A site that mixes oily side chains with charged and polar groups, many of them on loops, poses a double problem: a binder must cover the nonpolar surface without cutting polar groups off from hydrogen-bonding partners. Here that site belongs to a peptidoglycan DD-metalloendopeptidase family protein from a Gammaproteobacteria bacterium, and its partner is a 73-residue helical minibinder. All structures and binding effects described are computed, so however reasonable they seem, they remain predictions.

Target sequence: MFEPILTTGNSIYMELSSANNAFEGLSETEIDAEVFNRIDKAGAIAGVGGYLENRSVYRDTELFQGDEERCIHIGVDVFMPAGTPIFAPLEAEVQSFANRQVSGDYGPVIILRHRLADFEFHSLYGHLTEASLEGLYDGKPVASGEKIAEIGPRPVNGNWTPHLHFQLIQDMQDYHGDYPGVVRPADVEFFKRNCPDPSMLIIR

Starting binder: MLESVVEEVLKNPDLKKMSEEELKELFEELMGRELTKKEEKFVKSFYKIYKELEYDEKATYIIQMMANNLMNQ

Predicted complex (target, then binder):
Amino acid sequence: MFEPILTTGNSIYMELSSANNAFEGLSETEIDAEVFNRIDKAGAIAGVGGYLENRSVYRDTELFQGDEERCIHIGVDVFMPAGTPIFAPLEAEVQSFANRQVSGDYGPVIILRHRLADFEFHSLYGHLTEASLEGLYDGKPVASGEKIAEIGPRPVNGNWTPHLHFQLIQDMQDYHGDYPGVVRPADVEFFKRNCPDPSMLIIR
Amino acid sequence: MLESVVEEVLKNPDLKKMSEEELKELFEELMGRELTKKEEKFVKSFYKIYKELEYDEKATYIIQMMANNLMNQ
């Protein structure tokens, strides 16, 4: 049975596409304040950054840090306060994990393997607290609904506004403790197939 | 072809009442032929996943992912 990954409640769309440059030029503190102020003023508990958004306009801002050519988001971002608990949606085992302490990377990240009948897929949870990695090992069983992590604060989360990066991955390929979260436009067709839209599993 | 058949099956109002064999027969009817061994395995997984997830709306999404995965092999 599916369990909620995050506390359920009202959410607002947080437009992070290249058509919206509202965050351009803001400092880290100003970006964080703007994000959470919008959520609060809407009476919501979360802001949602969408799947397949082109984020090239923000690539050199404090909101996004990364490869200039890799600008298409292949997960969903859920903006909620640091410390927000994260729960496994289905029975799983830990496929891998890492503490990726490079600015703009995932920070602490967990990847779960799910098996349903003969079908296998993975879920990725990025920008976590460092404590979320305590006691993990490859193959560790995870029950459906088990608390697996918390949303992490700056800077340990990869130095991002607090949010969960959530992504589905069918084939992990040769990746372990990592998987691309933004990709080049030229690679989108492969990644759309391998990393389908995760919204139905995380947004209620 | 499989993805479109899966979409049609998921819309069937009697899906929750079907046995595994009835589901296989529905797939064969919609495909217009007998299923391959890969497709039979897919239908068995479809049935088990749908039952295991208690016909939850999110199970539809998992099954669609599974169908897409099979087509890309």
């Amino acid at each position: 049975m599916f369990e909620p990954i995050l506390t359920t409640g009202n959410s607002i769309y947080m437009e992070l596409s290249s058509a919206n440059n509202a965050f351009e030029g803001l400092s880290e503190t100003e970006i964080d304040a703007e994000v959470f102020n919008r959520i609060d003023k809407a009476g919501a508990i979360a802001g949602v950054g969408g799947y397949l958004e082109n984020r090239s306009v923000y690539r050199d801002t404090e909101l996004f840090q990364g490869d200039e050519e890799r600008c298409i988001h292949i997960g969903v971002d859920v903006f909620m306060p640091a410390g927000t608990p994260i729960f496994a949606p289905l029975e799983a085992e830990v496929q891998s994990f890492a503490n990726r302490q490079v600015s703009g990377d995932y920070g602490p990240v967990i990847i779960l393997r799910h098996r349903l009948a003969d079908f296998e897929f993975h879920s990725l949870y990025g920008h976590l607290t460092e404590a979320s990695l305590e006691g993990l090992y490859d193959g560790k069983p995870v029950a459906s609904g088990e608390k697996i992590a918390e949303i992490g604060p700056r800077p340990v989360n990869g130095n991002w506004t607090p949010h969960l990066h959530f992504q589905l991955i069918q084939d992990m390929q040769d990746y372990h403790g990592d998987y691309p979260g933004v990709v080049r436009p030229a690679d989108v067709e492969f990644f759309k197939r391998n990393c389908p839209d995760p919204s139905m599993l995380i947004i209620r | 072809m499989l993805e479109s058949v899966v979409e049609e099956v998921l819309k069937n109002p009697d899906l929750k009442k079907m046995s595994e064999e009835e589901l296989k027969e529905l797939f064969e009817e919609l495909m217009g032929r007998e299923l391959t061994k890969k497709e039979e395995k897919f239908v068995k997984s479809f049935y088990k996943i749908y039952k295991e997830l208690e016909y939850d709306e999110k199970a539809t999404y998992i099954i669609q992912m599974m169908a897409n995965n099979l087509m890309n092999q």

The binder's fourth helix lays Lys58, Tyr61, Ile62, Met65, Met66 and Asn69 across a surface that includes target Phe2, Phe119, Phe121 and Leu201. Its third helix borders target Leu116, Ala117 and Asp118. Each design is made from, and compared with, the best so far, called the baseline.

## Design 1

Ser45Lys, Leu53Trp and Lys58Trp together are predicted to be strongly deleterious. In the baseline, Leu53 and Lys58 both rest on target Phe2, while Ser45 grazes target Ala117 and Asp118. The larger side chains may crowd the interface, but the model finds no reliable pose to confirm this.

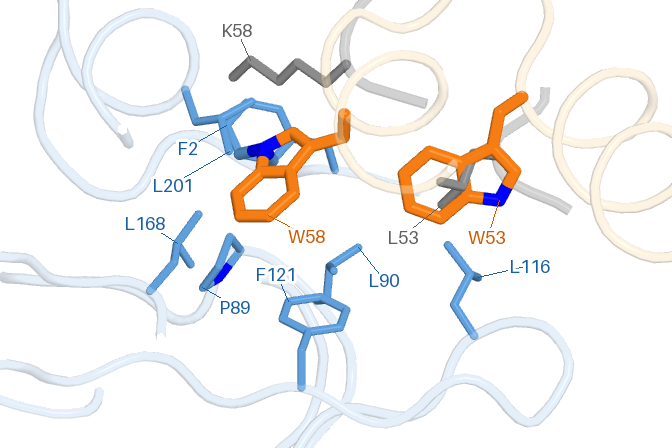
Lys58Trp and Leu53Trp, with old side chains gray, new ones orange, and target residues, including Phe2 and Leu201, blue. Throughout, dashed lines are the polar contacts of just the one model drawn; the description keeps to bonds found in a majority of the models.

## Design 2

Combining Leu53Ala, Glu57Ile and Tyr61Phe is predicted to be neutral. Phe61 keeps the ring's contacts with target Leu168, Met200 and Leu201 but loses the hydrogen bond to the target's Asp197 backbone. Ala53 meets target Met1 instead of Phe2, Ile57 makes no lasting contact, and binder Lys41 gains a salt bridge to target Asp118. Gains and losses may cancel, and the baseline stays.

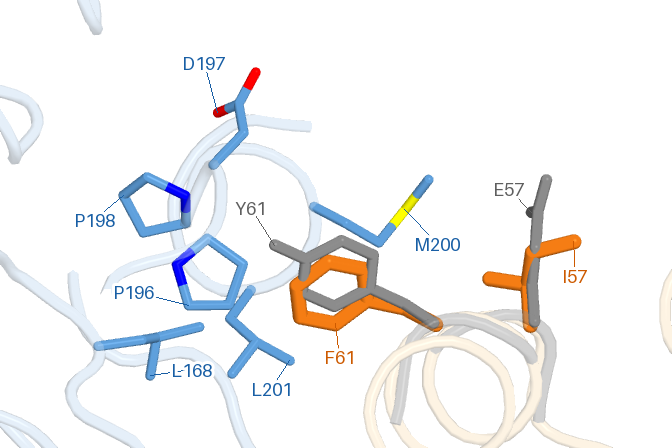
Tyr61Phe and Glu57Ile, with target Leu168, Asp197, Met200 and Leu201.

## Design 3

Met65Gly ranks lower. The methionine lies against target Phe119, Phe121 and Pro196, a good setting for a flexible nonpolar chain. Glycine offers no such surface and tends to destabilize helices, either of which could explain why the binder is no longer placed confidently.

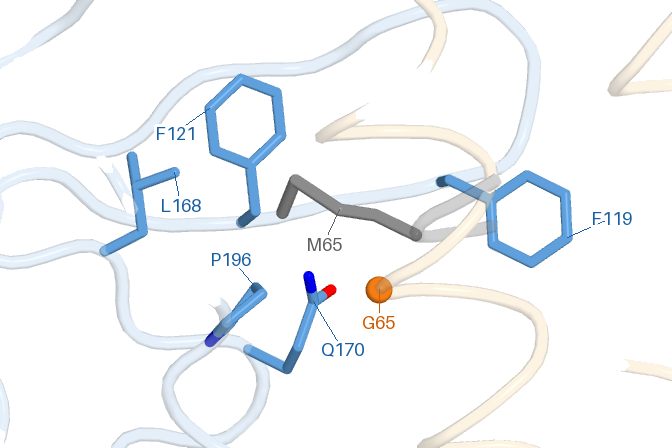
Met65Gly, with target Phe119, Phe121 and Pro196.

## Design 4

Asp56Val is expected to hurt greatly. This loop aspartate only brushes target Phe2, so its contacts do not explain the loss of a dependable pose. Perhaps it supports a turn between the binder's helices that branched valine cannot.

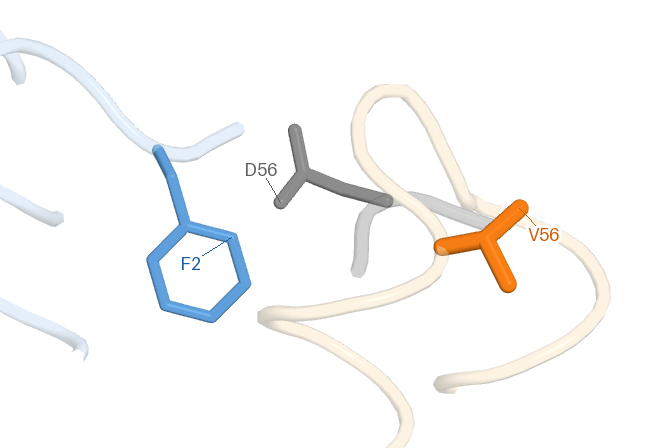
Asp56Val, with target Phe2.

## Design 5

With Asn69Glu, the ranking is essentially unchanged. Glutamate still touches target Phe119 but gives up asparagine's packing and hydrogen bond with target Gln170, suggesting that this particular bond adds little. The mutation is not kept.

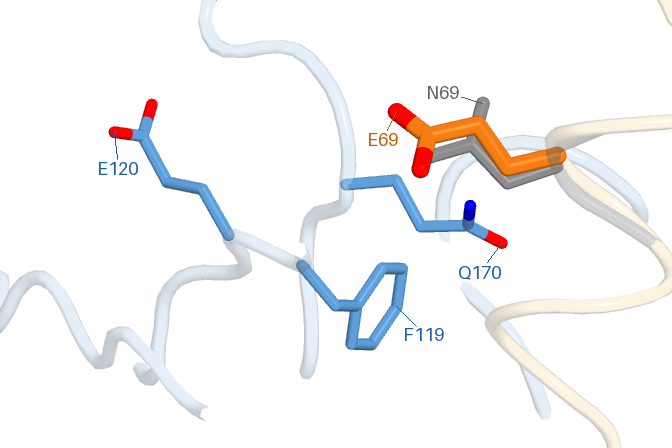
Asn69Glu, with target Phe119, Glu120 and Gln170.

## Design 6

Ser45Gln, Glu54Arg and Lys58Arg leave the design about as likely to bind, by the model. Gln45 hydrogen-bonds to the backbone of target Ala117, and Arg54 skims target Met1. Arg58 adds contact with target Met200 but, like lysine, holds a positive charge near target Arg204. Binder Lys41 loses its packing on target Asp118, and the baseline stands.

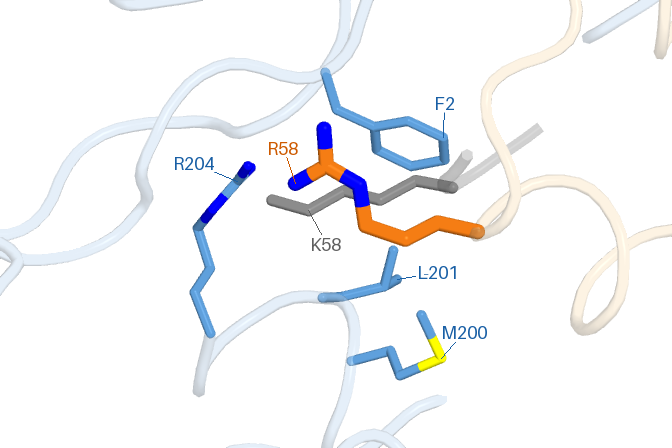
Lys58Arg, with target Phe2, Met200, Leu201 and Arg204.

## Design 7

The combination of Lys58Met, Tyr61Lys and Asn72Phe ranks lower. No trustworthy pose emerges. Replacing the ring that covers target Leu168, Met200 and Leu201 with a charged chain is a plausible cause, although the other mutations may contribute.

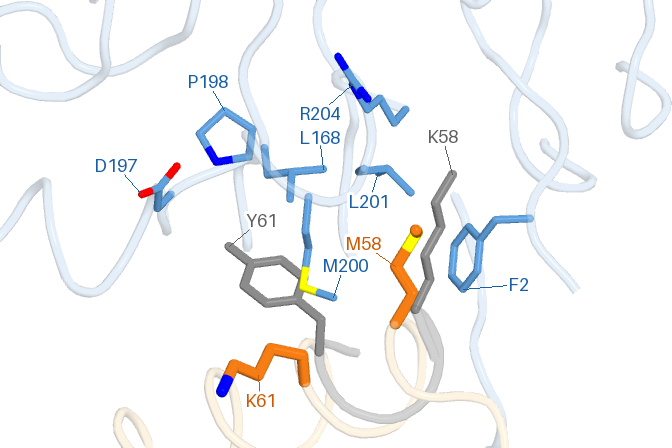
Lys58Met and Tyr61Lys, with target Phe2, Leu168, Met200 and Leu201.

## Design 8

Met66His is predicted to be beneficial and enters the baseline. Histidine retains methionine's contact with target Phe119, reaches target Glu120 and hydrogen-bonds to target Gln170. A polar ring seems suited to this boundary between aromatic and polar surface. Binder Phe42, Ser45 and Ile49 also settle against target Phe119, though binder Ile62 leaves it.

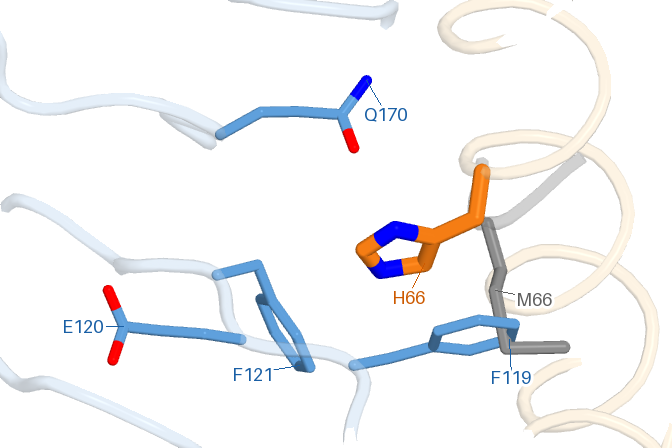
Met66His, with target Phe119, Glu120 and Gln170.

## Design 9

Glu57Trp, Lys58Phe and His66Leu make binding far less likely, by the model. They remove Glu57's baseline salt bridge to target Arg204 and His66's hydrogen bond to target Gln170, while adding bulk near target Phe2 and Met200. The resulting pose is uncertain, and no single cause can be isolated.

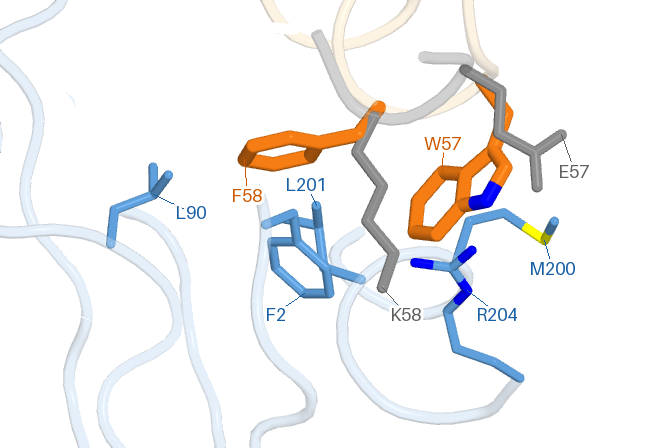
Lys58Phe and Glu57Trp, with target Phe2, Met200 and Arg204.

## Design 10

Lys44Arg, Thr60Lys and Asn72His together rank higher, and all are carried forward. Positions 44 and 60 have no persistent target contact before or after, and His72 lies against target Arg193 as asparagine did. The contacts leave the gain unexplained.

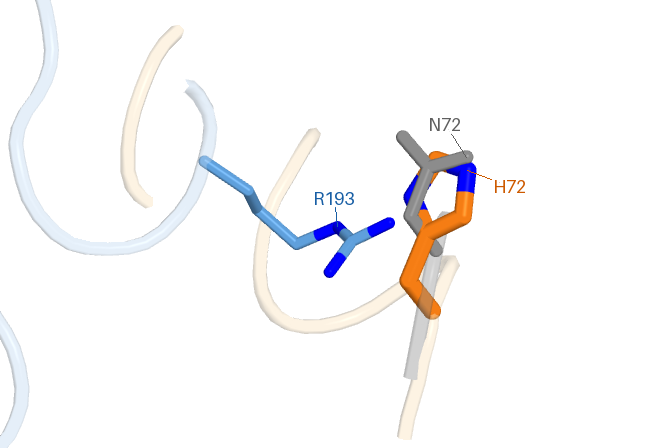
Asn72His, with target Arg193.

## Design 11

Glu57Arg is expected to hurt. In the current baseline, the glutamate only grazes target Met200, whereas arginine lightly touches target Arg204. Bringing positive charges together may be the cost, though contacts also rearrange along the binder's third helix.

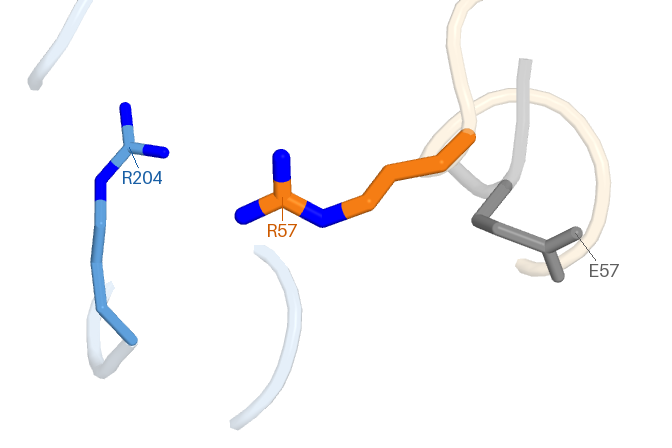
Glu57Arg, with target Arg204.

## Design 12

With Phe46Glu, Lys58Met and His66Leu, the design ranks far lower. The model cannot place it reliably. Phe46 has only marginal contact with target Phe119, so a charge there may instead disturb the binder's own packing. Replacing Lys58 beside target Phe2, or His66 beside target Phe119, could also matter.

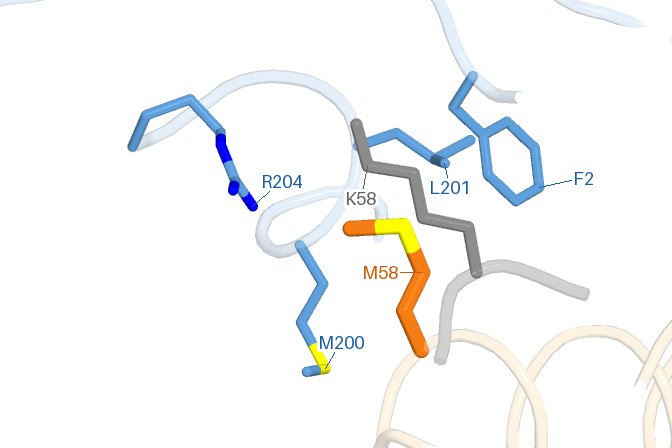
Lys58Met, with target Phe2, Met200, Leu201 and Arg204.

## Design 13

Phe42Leu is predicted to be strongly deleterious. Leucine does not maintain the ring's contact with target Phe119, and binder Ser45 and Ile49 lose theirs too. Design 11 also loses the Phe42 contact, at a smaller cost, so the ring may matter more for supporting the binder's helices.

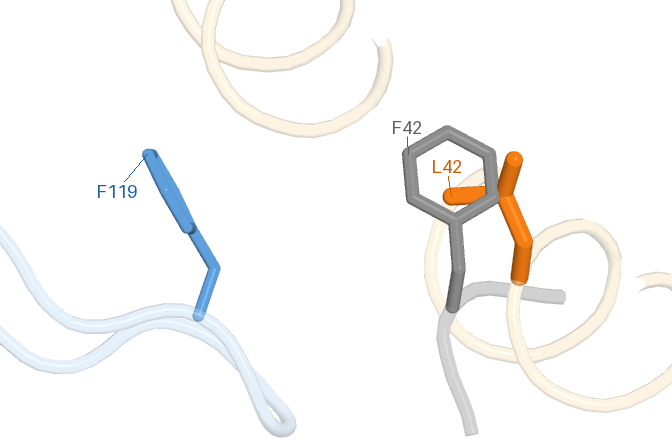
Phe42Leu, with target Phe119.

## Design 14

Asn69Lys is expected to help and joins the baseline. Where asparagine rests only on target Gln170, lysine also lies along target Phe119 and hydrogen-bonds to the backbones of target Glu120 and Gln170. Its long chain probably delivers a donor to carbonyl oxygens, which the glutamate of Design 5 cannot do. Elsewhere, binder Leu53 and Asp56 gain contact with target Phe2, while binder Phe42 and Ser45 leave target Phe119.

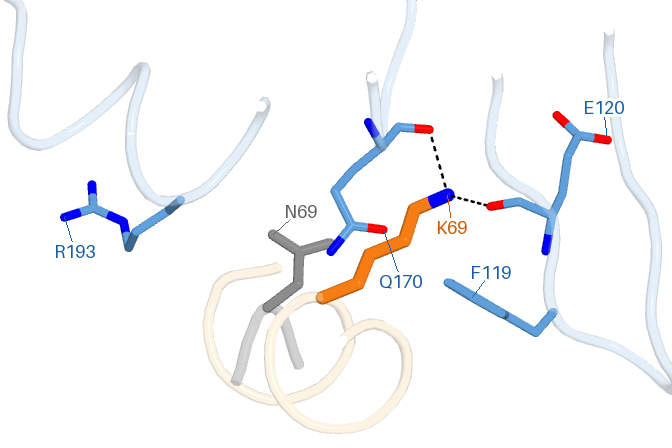
Asn69Lys, with target Phe119, Glu120 and Gln170.

## Design 15

Together, Glu52Lys, Asp56Glu and Tyr61Phe rank much lower. Lys52 remains peripheral, and Glu56 loosens the contact with target Phe2. Phe61 gains nonpolar contacts but cannot hydrogen-bond to target Asp197. Since Tyr61Phe is tolerated within Design 2 and Asp56Val is costly alone, suspicion falls on position 56, without proof.

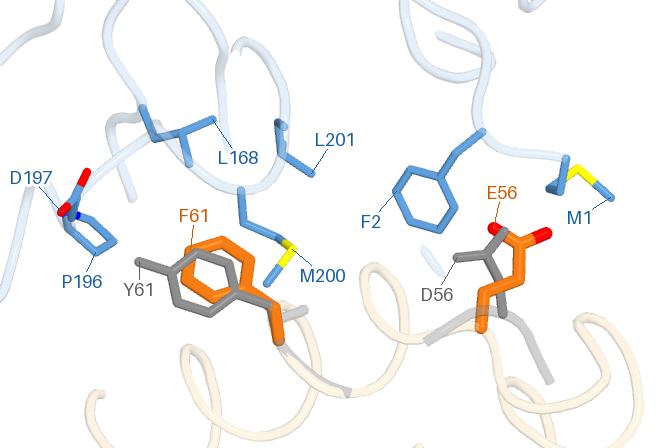
Tyr61Phe and Asp56Glu, with target Phe2, Asp197 and Met200.

## Design 16

By the model, Lys41Arg, Lys48Asp and Glu52Trp make the design far less likely to bind. The binder repositions, with Trp52 taking the target patch of Phe119, Phe121 and Pro196 that binder Met65 covers in the baseline. Position 48 moves from target Ala117 to Pro196 and Asp197, and position 41 trades its salt bridge with target Asp118 for contact with target Tyr13. The tryptophan's extensive packing apparently cannot make up for the disrupted arrangement.

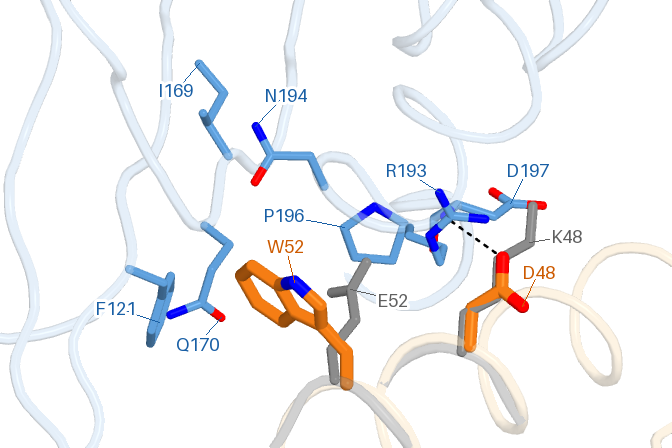
Glu52Trp and Lys48Asp, with the old binder overlaid on the new pose and target Phe121, Gln170, Pro196 and Asp197 drawn.

## Design 17

Leu53Val, Glu54Lys and His66Leu are expected to hurt substantially. Val53 still meets target Phe2 and Leu116, and Lys54 stays marginal. Leu66 touches target Phe119 but lacks histidine's hydrogen bond, which in this baseline goes to target Asp118. Binder Ser45 and Tyr61 also lose hydrogen bonds, and new ones to the target backbone seem not to compensate.

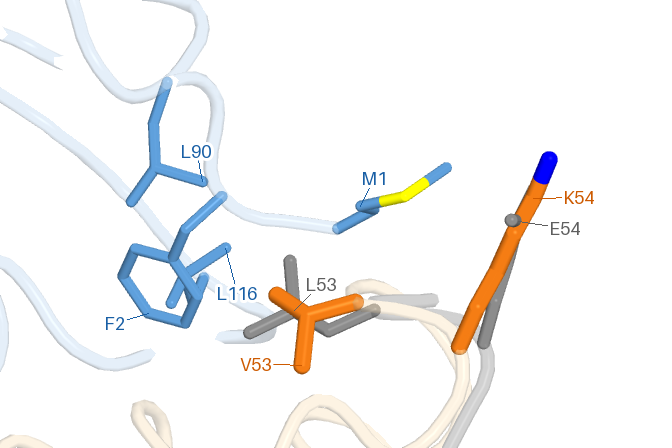
Leu53Val and Glu54Lys, with target Met1, Phe2 and Leu116.

## What the predictions favor

Design 14 is the best overall and ranks far higher than the start, carrying Lys44Arg, Thr60Lys, Met66His, Asn69Lys and Asn72His.

Final binder: MLESVVEEVLKNPDLKKMSEEELKELFEELMGRELTKKEEKFVRSFYKIYKELEYDEKAKYIIQMHANKLMHQ

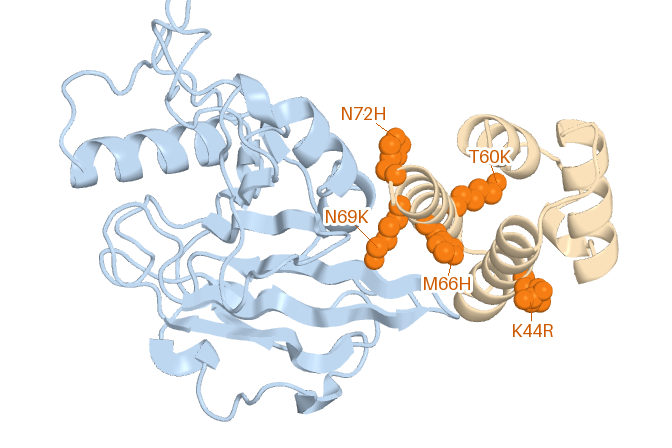
The final complex, with the target pale blue, the binder pale orange and the mutated side chains as orange spheres.

The predictions favor a nonpolar center, with binder Ile62 and Met65 covering target Phe119 and Phe121, an aromatic ring at 61 against target Met200, and Leu53 beside target Phe2. Around it, they favor side chains that both pack and hydrogen-bond. Histidine at 66 and lysine at 69 each improve the ranking as single mutations, whereas Arg44, Lys60 and His72 are supported only as a group. Binder Lys41 and Ser45 supply polar partners for target Asp118.

The predictions also favor keeping binder Phe42 and Asp56, despite their modest target contacts, and avoiding glycine at 65 or arginine at 57. Leucine at 66, nonpolar replacements at 58 and added tryptophans appear only in lower-ranking combinations, so they warrant caution even though none is tested alone.